# Nanobody changes against an Acidithrix DUF5318 protein

The starting design is a nanobody (VHH) that lays its CDR3 along a DUF5318 domain-containing protein from Acidithrix, with CDR1, CDR2 and part of the framework adding contacts. All structures and binding effects here are computed predictions, not measurements.

Target, possibly one domain of the protein: MERQSKIDISGVNERTVDFVLARRALLRAFGRGEVLKTEICDAQPELMRAALNLGKPKSSICPICRDTKLVSVYFAFGPKLPAHGRCLNSESEIDSILSRHIDAKVYEVEVCLNCKWNHLDRLLAPFVFGEESA

Starting nanobody: QVQLQESGGGLVQPGGSLRLSCAASGRTYSDDIMSWFRQAPGKEREFVAVAGNFFITTFYADSVQGRFTVSRDDAKNTVYLQMNSLKPEDTAVYYCAILQLTSSLRLRFYWGQGTQVTVSA

The predicted pose of the binder on its target:
Amino acid sequence: MERQSKIDISGVNERTVDFVLARRALLRAFGRGEVLKTEICDAQPELMRAALNLGKPKSSICPICRDTKLVSVYFAFGPKLPAHGRCLNSESEIDSILSRHIDAKVYEVEVCLNCKWNHLDRLLAPFVFGEESA
Amino acid sequence: QVQLQESGGGLVQPGGSLRLSCAASGRTYSDDIMSWFRQAPGKEREFVAVAGNFFITTFYADSVQGRFTVSRDDAKNTVYLQMNSLKPEDTAVYYCAILQLTSSLRLRFYWGQGTQVTVSA
């Protein structure tokens, strides 16, 4: 079973890396039958629980089942934060973490509660990754 | 799939030392987030330490800073926790954890079964 490159970055600015091109490429590969549904609809129980309990509704619909609106979950990593990721429940909490912690990273992950599709959408950081503090 | 096996726990006197190991089987990457947690009886699981990688620096819970050292050996797929100057308050089940971002940009969580550390006079 083939895997895509680990990092496929479509957009970068001071605080955000956007993975839209990687997401699009993965979905095209799925549409061509090059990737199985079981390989991409594989959210683990921990992620499903976070999505169910703390997920923020998105306007977009799951690209796989085409039936359910996606949710976003946010995991923060950094100094004095839980290493398994702190699942965040508000935008102000995200802003607080990023403004207070130069080494902090926040992963924005979309999840389908119906079919378990999941994908990293954005990496949010005080600085673009790969700077001196990395 | 990654499976984690902790070892090195045991009974130790206050002021003593232990070294915990967590061996990972399966595919791991240098940018995996490898960390240690602990859970004392009747308490919530709490963060202990994270081993740094390309994206984050090594850091520790305030309660263990200066006493514990985390390291990783990518050749052996193993993360270590050196615990020095142990106190009764360090008594807990210690868990290692890996958070992995796969090549298809999926987050995967893996936990070990835990190893008991008991610090008593």

Numbering is sequential along each chain, not by an antibody scheme. In CDR3, Leu105 pairs its backbone with target Leu120, Arg106 and Arg108 form salt bridges with target Asp42, and Leu107 and Phe109 rest against target Phe75. Each mutant is made from, and compared with, the incumbent, the best design so far.

## L105G

Binder Leu105 packs against target Phe19, His119 and Leu120, besides making its backbone hydrogen bond. Changing it to glycine is predicted to weaken binding, and the starting design stays. The mutant has no reliable pose, but glycine probably both empties a hydrophobic contact and loosens the backbone that pairs with the target.

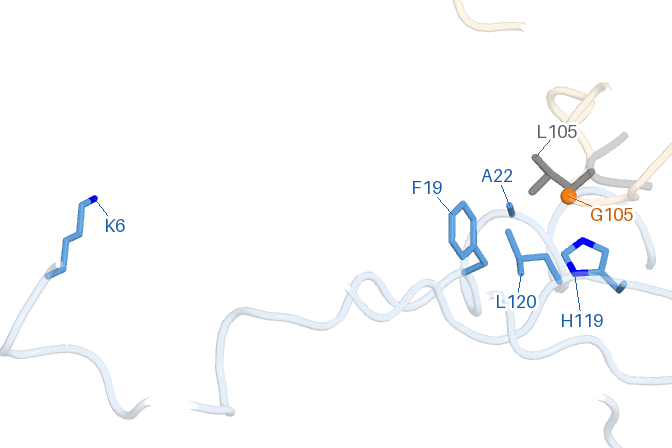
L105G beside target Phe19, His119 and Leu120, with the old side chain gray, the new one orange and target residues blue. The close-ups each come from a single predicted structure, whose polar contacts are dashed; the description keeps to bonds found in a majority of the models.

## L101P, L105S, R106P and R108E

In CDR3, Leu101 touches target Lys6 and Leu120, Leu105 covers the patch around target Phe19, and both arginines pair with target Asp42. The mutant comes out behind in the prediction and is dropped. It cannot be placed with confidence. Lost salt bridges, a glutamate near target Asp42, a polar serine and backbone-restricting prolines could all contribute.

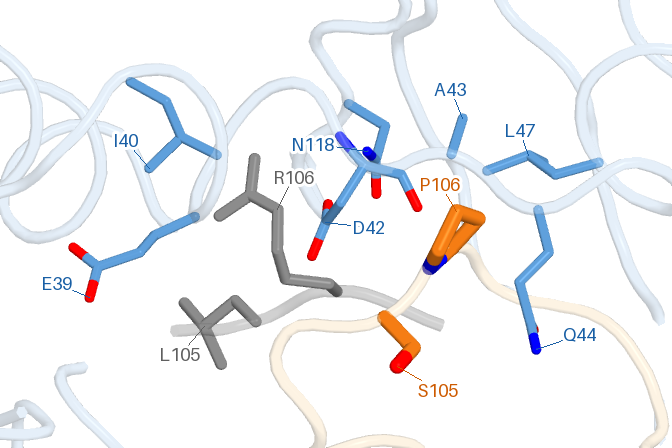
R106P and L105S, overlaid on the incumbent's pose near target Ile40, Asp42 and Asn118.

## S104T

Ser104 in CDR3 only grazes target Leu26 and His119. Threonine is predicted to strengthen binding, and this mutant becomes the incumbent. Thr104 grazes the same residues, while binder Arg106 gains a hydrogen bond to the backbone of target Glu39. The direct contacts do not explain the gain, though the branched side chain may steady the loop.

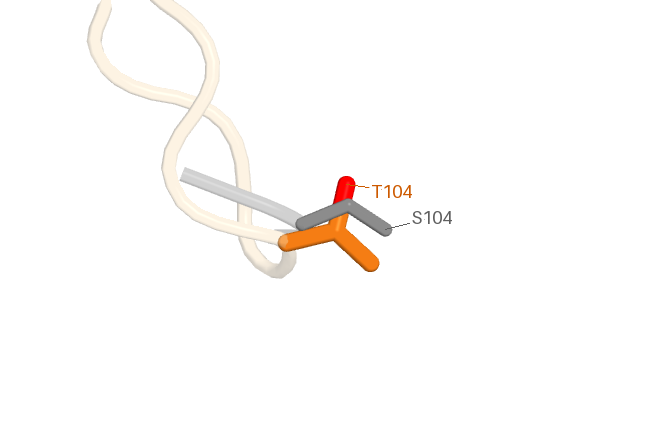
S104T, with no target residue near enough to draw.

## F55R, L99K, L101Y and F109V

Phe55 in CDR2 brushes target Lys105. In CDR3, Leu99 lies against target Phe77 and His84, Leu101 against Leu120, and Phe109 against Gln44 and Glu46. This mutant ranks far worse, so the incumbent holds. No dependable pose emerges. A charge beside target Phe77 or the loss of the binder's Phe109 ring might be costly, but neither is tested alone.

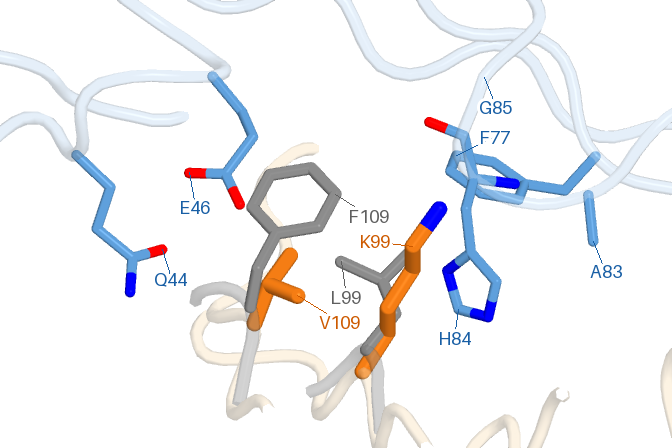
F109V and L99K, overlaid on the incumbent's pose near target Gln44, Glu46, Phe77 and His84.

## L101F

Leu101 in CDR3 now packs only against target Leu120. Phenylalanine is predicted to boost binding greatly and is carried forward with S104T. The ring reaches target Tyr107 and Val109 as well as Leu120, suggesting that it covers this hydrophobic strand surface more fully than leucine. Nearby, binder Arg106 gains packing against target Glu39, and binder Leu107 gains contact with target Leu47 and a backbone hydrogen bond to Asn118.

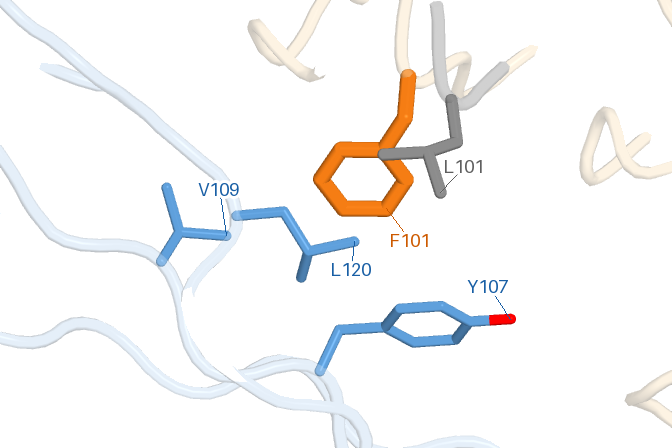
L101F beside target Tyr107, Val109 and Leu120.

## T57S

Thr57 in CDR2 makes glancing contact with target Pro79 and Asp103. The serine mutant ranks about the same and is not adopted. Ser57 skims only Asp103, so the threonine methyl group seems to contribute little.

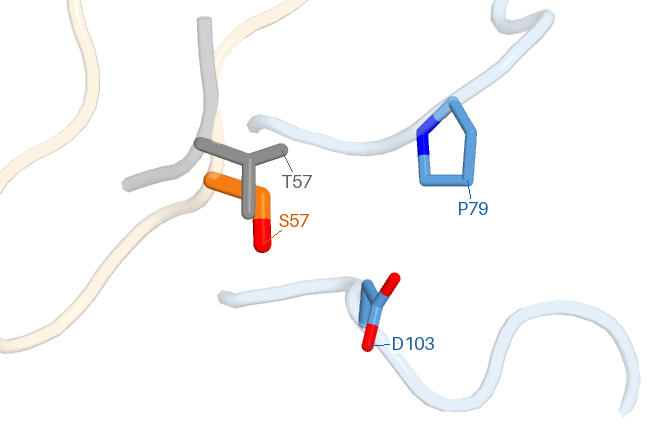
T57S beside target Pro79 and Asp103.

## F59Y, L105I, R106Y and F109L

Phe59 in CDR2 rests on target Gly78, Pro79 and His84. In CDR3, Leu105 sits against target Phe19, His119 and Leu120, Arg106 pairs with Asp42, and Phe109 meets Gln44, Glu46, Leu47 and Phe75. Together the changes are predicted to diminish binding sharply, and none is kept. There is no trustworthy pose. Losing the Arg106 salt bridge is one plausible cause, and altered packing at the other positions is another.

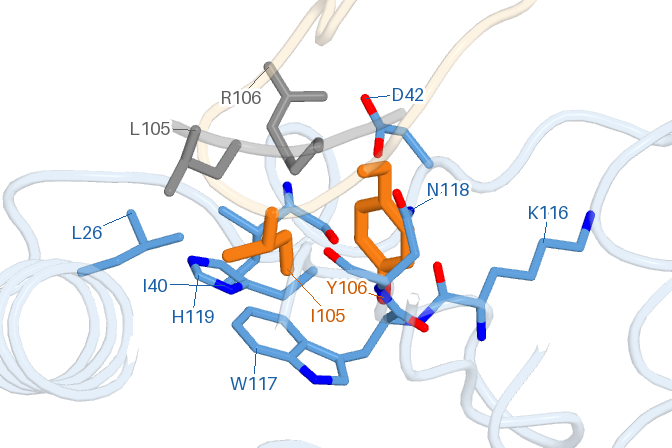
L105I and R106Y, overlaid on the incumbent's pose near target Ile40, Asp42, Asn118 and His119.

## S103A

Ser103 in CDR3 has no lasting contact with the target. Alanine leaves predicted binding essentially unchanged, and the incumbent stays. Ala103 makes no steady contact either, suggesting that the hydroxyl is dispensable.

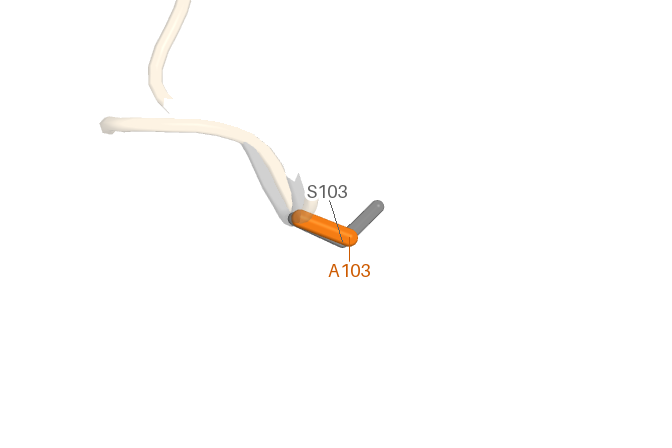
S103A, with no target residue within drawing range.

## F59V

Binder Phe59 leans on the target loop residues Gly78, Pro79 and His84. With valine, the mutant comes out about level in the prediction, and Phe59 is retained. Val59 touches the same residues, so a smaller hydrophobic group appears sufficient.

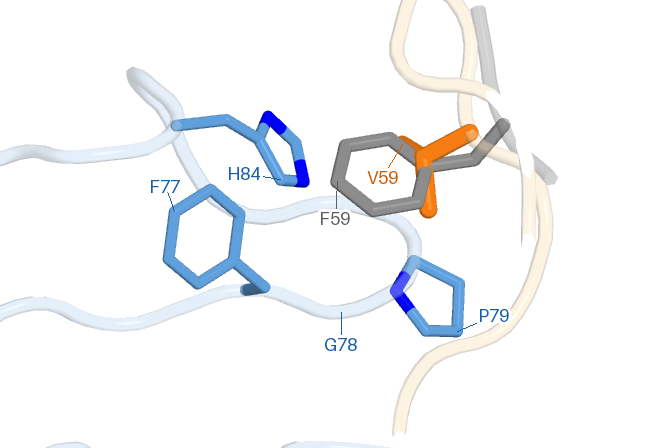
F59V beside target Phe77, Gly78, Pro79 and His84.

## T57D, F59I, F101Y and F109G

Binder Thr57 skims target Pro79 and Asp103, and binder Phe59 rests on the loop around Pro79. In CDR3, Phe101 covers target Tyr107, Val109 and Leu120, while Phe109 meets Gln44, Glu46, Leu47 and Phe75. The combination ranks far worse and is set aside. Its pose is uncertain. Glycine removes a broad packing surface, aspartate may repel target Asp103, and tyrosine brings a hydroxyl to a hydrophobic patch, but their effects cannot be separated.

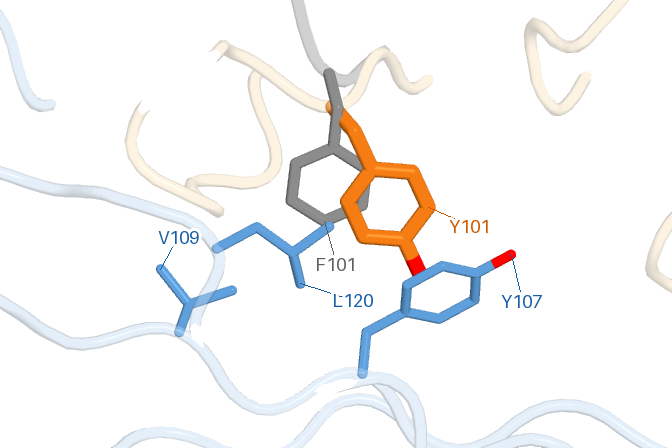
F101Y, overlaid on the incumbent's pose near target Tyr107, Val109 and Leu120.

## F59D, F101V, T104Q and L105V

Binder Phe59 contacts the target's Pro79 loop, Thr104 now packs against target Leu26, and Phe101 and Leu105 cover the surface around target Leu120. The prediction puts this mutant far behind, leaving the incumbent in place.

The pose shifts. Asp59 forms a salt bridge with target Lys80 and hydrogen-bonds to its backbone, while Gln104 and Val105 keep their predecessors' partners. Val101 loses target Val109. Elsewhere, binder Arg106 loses packing against target Glu39 and Asp42, and binder Leu107 trades target Leu47 for Tyr107. The smaller valines probably pack less fully, and the new contacts do not appear to compensate.

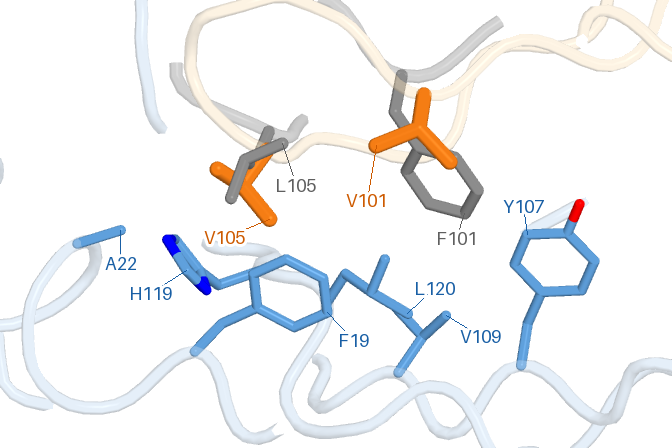
L105V and F101V beside target Phe19, Tyr107, Val109, His119 and Leu120.

## I33L

Ile33 in CDR1 sits against target Phe77 and Tyr107. Its isomer leucine is predicted to weaken binding greatly, so Ile33 stays. Leu33 keeps Phe77 but loses Tyr107. The position of the branch seems to matter, with isoleucine's shape letting it meet both rings.

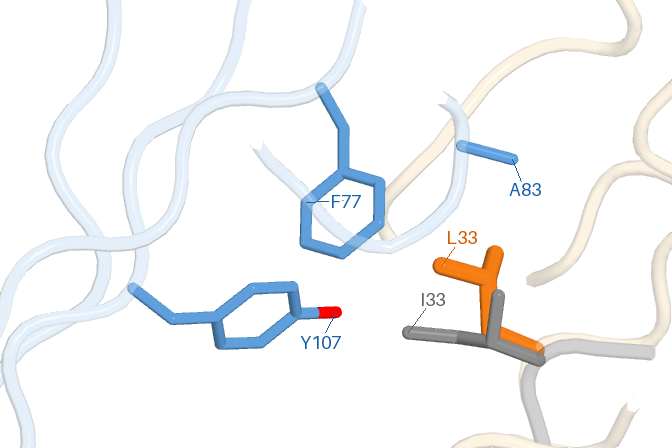
I33L beside target Phe77, Ala83 and Tyr107.

## F54R, F55I, T57S and L99R

In CDR2, Phe54 has no steady target contact, Phe55 touches target Leu123 and makes a backbone hydrogen bond to Lys105, and Thr57 grazes Pro79 and Asp103. Leu99 in CDR3 lies against target Phe77. This mutant comes out ahead in the prediction and becomes the incumbent.

Arg99 forms a salt bridge with target Glu46, Ile55 packs against target Lys105 and Leu123, and Ser57 hydrogen-bonds to target Asp103. Arg54 finds no stable partner. The new polar contacts plausibly help, but no single change can be credited, and T57S alone makes little difference.

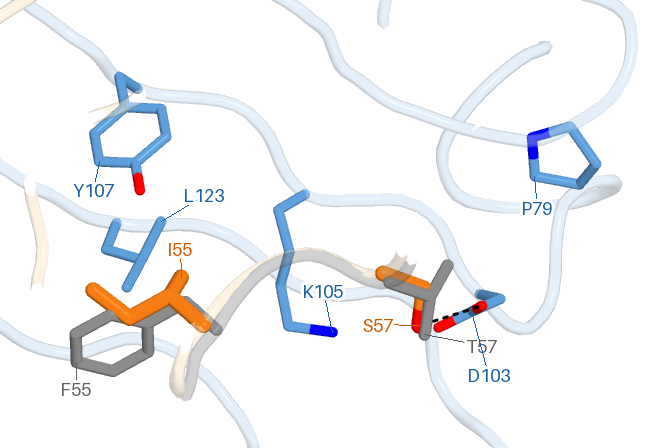
F55I and T57S beside target Pro79, Asp103, Lys105 and Leu123.

## F101R

Binder Phe101 spans target Tyr107, Val109 and Leu120. With arginine there, the mutant ranks far worse and is discarded. It yields no reliable pose, but a flexible, charged side chain is probably a poor substitute for a ring on this largely nonpolar surface.

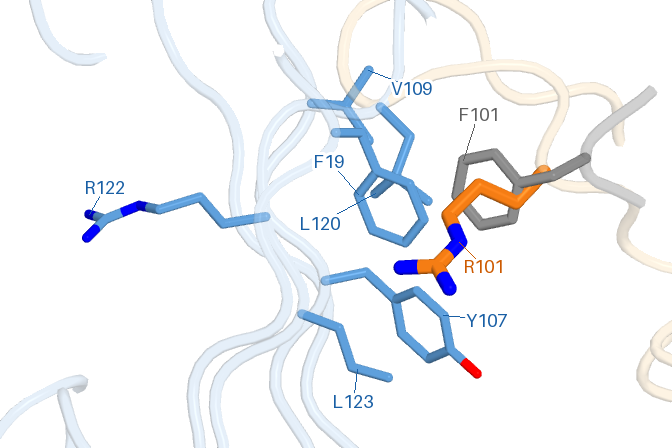
F101R, overlaid on the incumbent's pose near target Tyr107, Val109, Leu120 and Arg122.

## F59D, T104P, R108H and F109Y

Binder Phe59 touches target Gly78, Pro79, His84 and Asp103. In CDR3, Thr104 meets target Leu26, Arg108 pairs with Asp42, and Phe109 lies against Glu46, Leu47 and Phe75. These changes are predicted to diminish binding substantially, and the incumbent stands. Without a dependable pose, the cause is unclear. Histidine likely gives up the salt bridge, proline may distort the loop, and the other changes add polarity at packing sites.

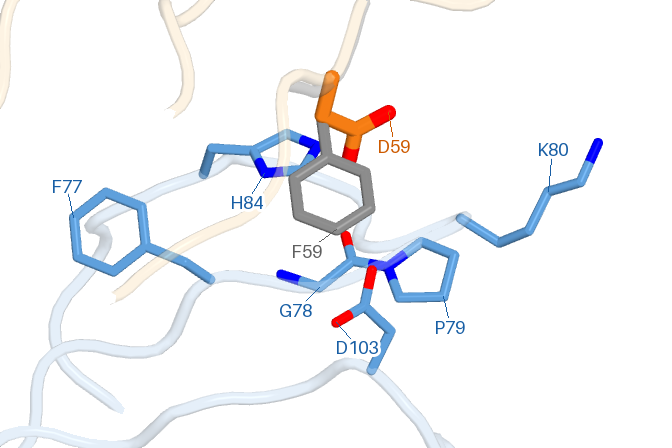
F59D, overlaid on the incumbent's pose near target Gly78, Pro79, Lys80, His84 and Asp103.

## The design with F54R, F55I, T57S, L99R, L101F and S104T

The best design overall carries these six changes. It ranks far better than the start, and its interface is predicted with confidence.

Final nanobody: QVQLQESGGGLVQPGGSLRLSCAASGRTYSDDIMSWFRQAPGKEREFVAVAGNRIISTFYADSVQGRFTVSRDDAKNTVYLQMNSLKPEDTAVYYCAIRQFTSTLRLRFYWGQGTQVTVSA

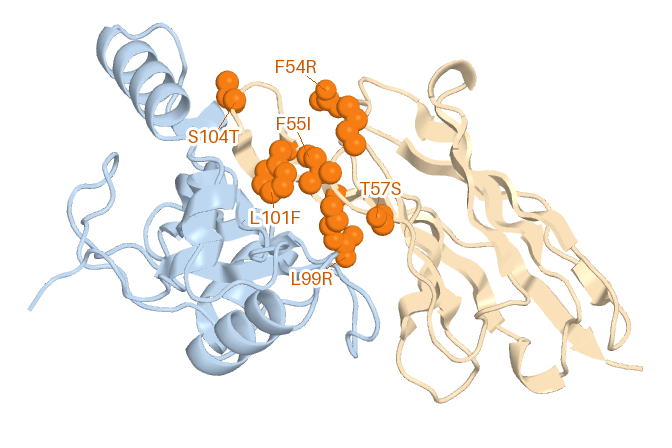
The whole final complex, with the target pale blue, the binder pale orange and side chains that differ from the start as orange spheres.

## What the predictions favor

The predictions favor closely fitting hydrophobic side chains on the target's strands. Single changes give the clearest evidence: phenylalanine at binder position 101 for target Tyr107, Val109 and Leu120, isoleucine at 33 for target Phe77 and Tyr107, and leucine at 105 for target Phe19, His119 and Leu120. Threonine is also preferred to serine at 104.

Around this core, the favored design meets the target's acidic residues with complementary groups. Binder Arg106 and Arg108 pair with target Asp42, Arg99 with Glu46, and Ser57 with Asp103, while binder Phe109 covers target Leu47 and Phe75. Support for these comes from modelled contacts and combined changes, so it is less direct. Binder position 59 tolerates valine, and 103 tolerates alanine.

The predictions argue against arginine at 101, glycine at 105 and even leucine at 33. Replacing Arg106, Arg108 or Phe109 also calls for caution, since every combination that does so ranks worse.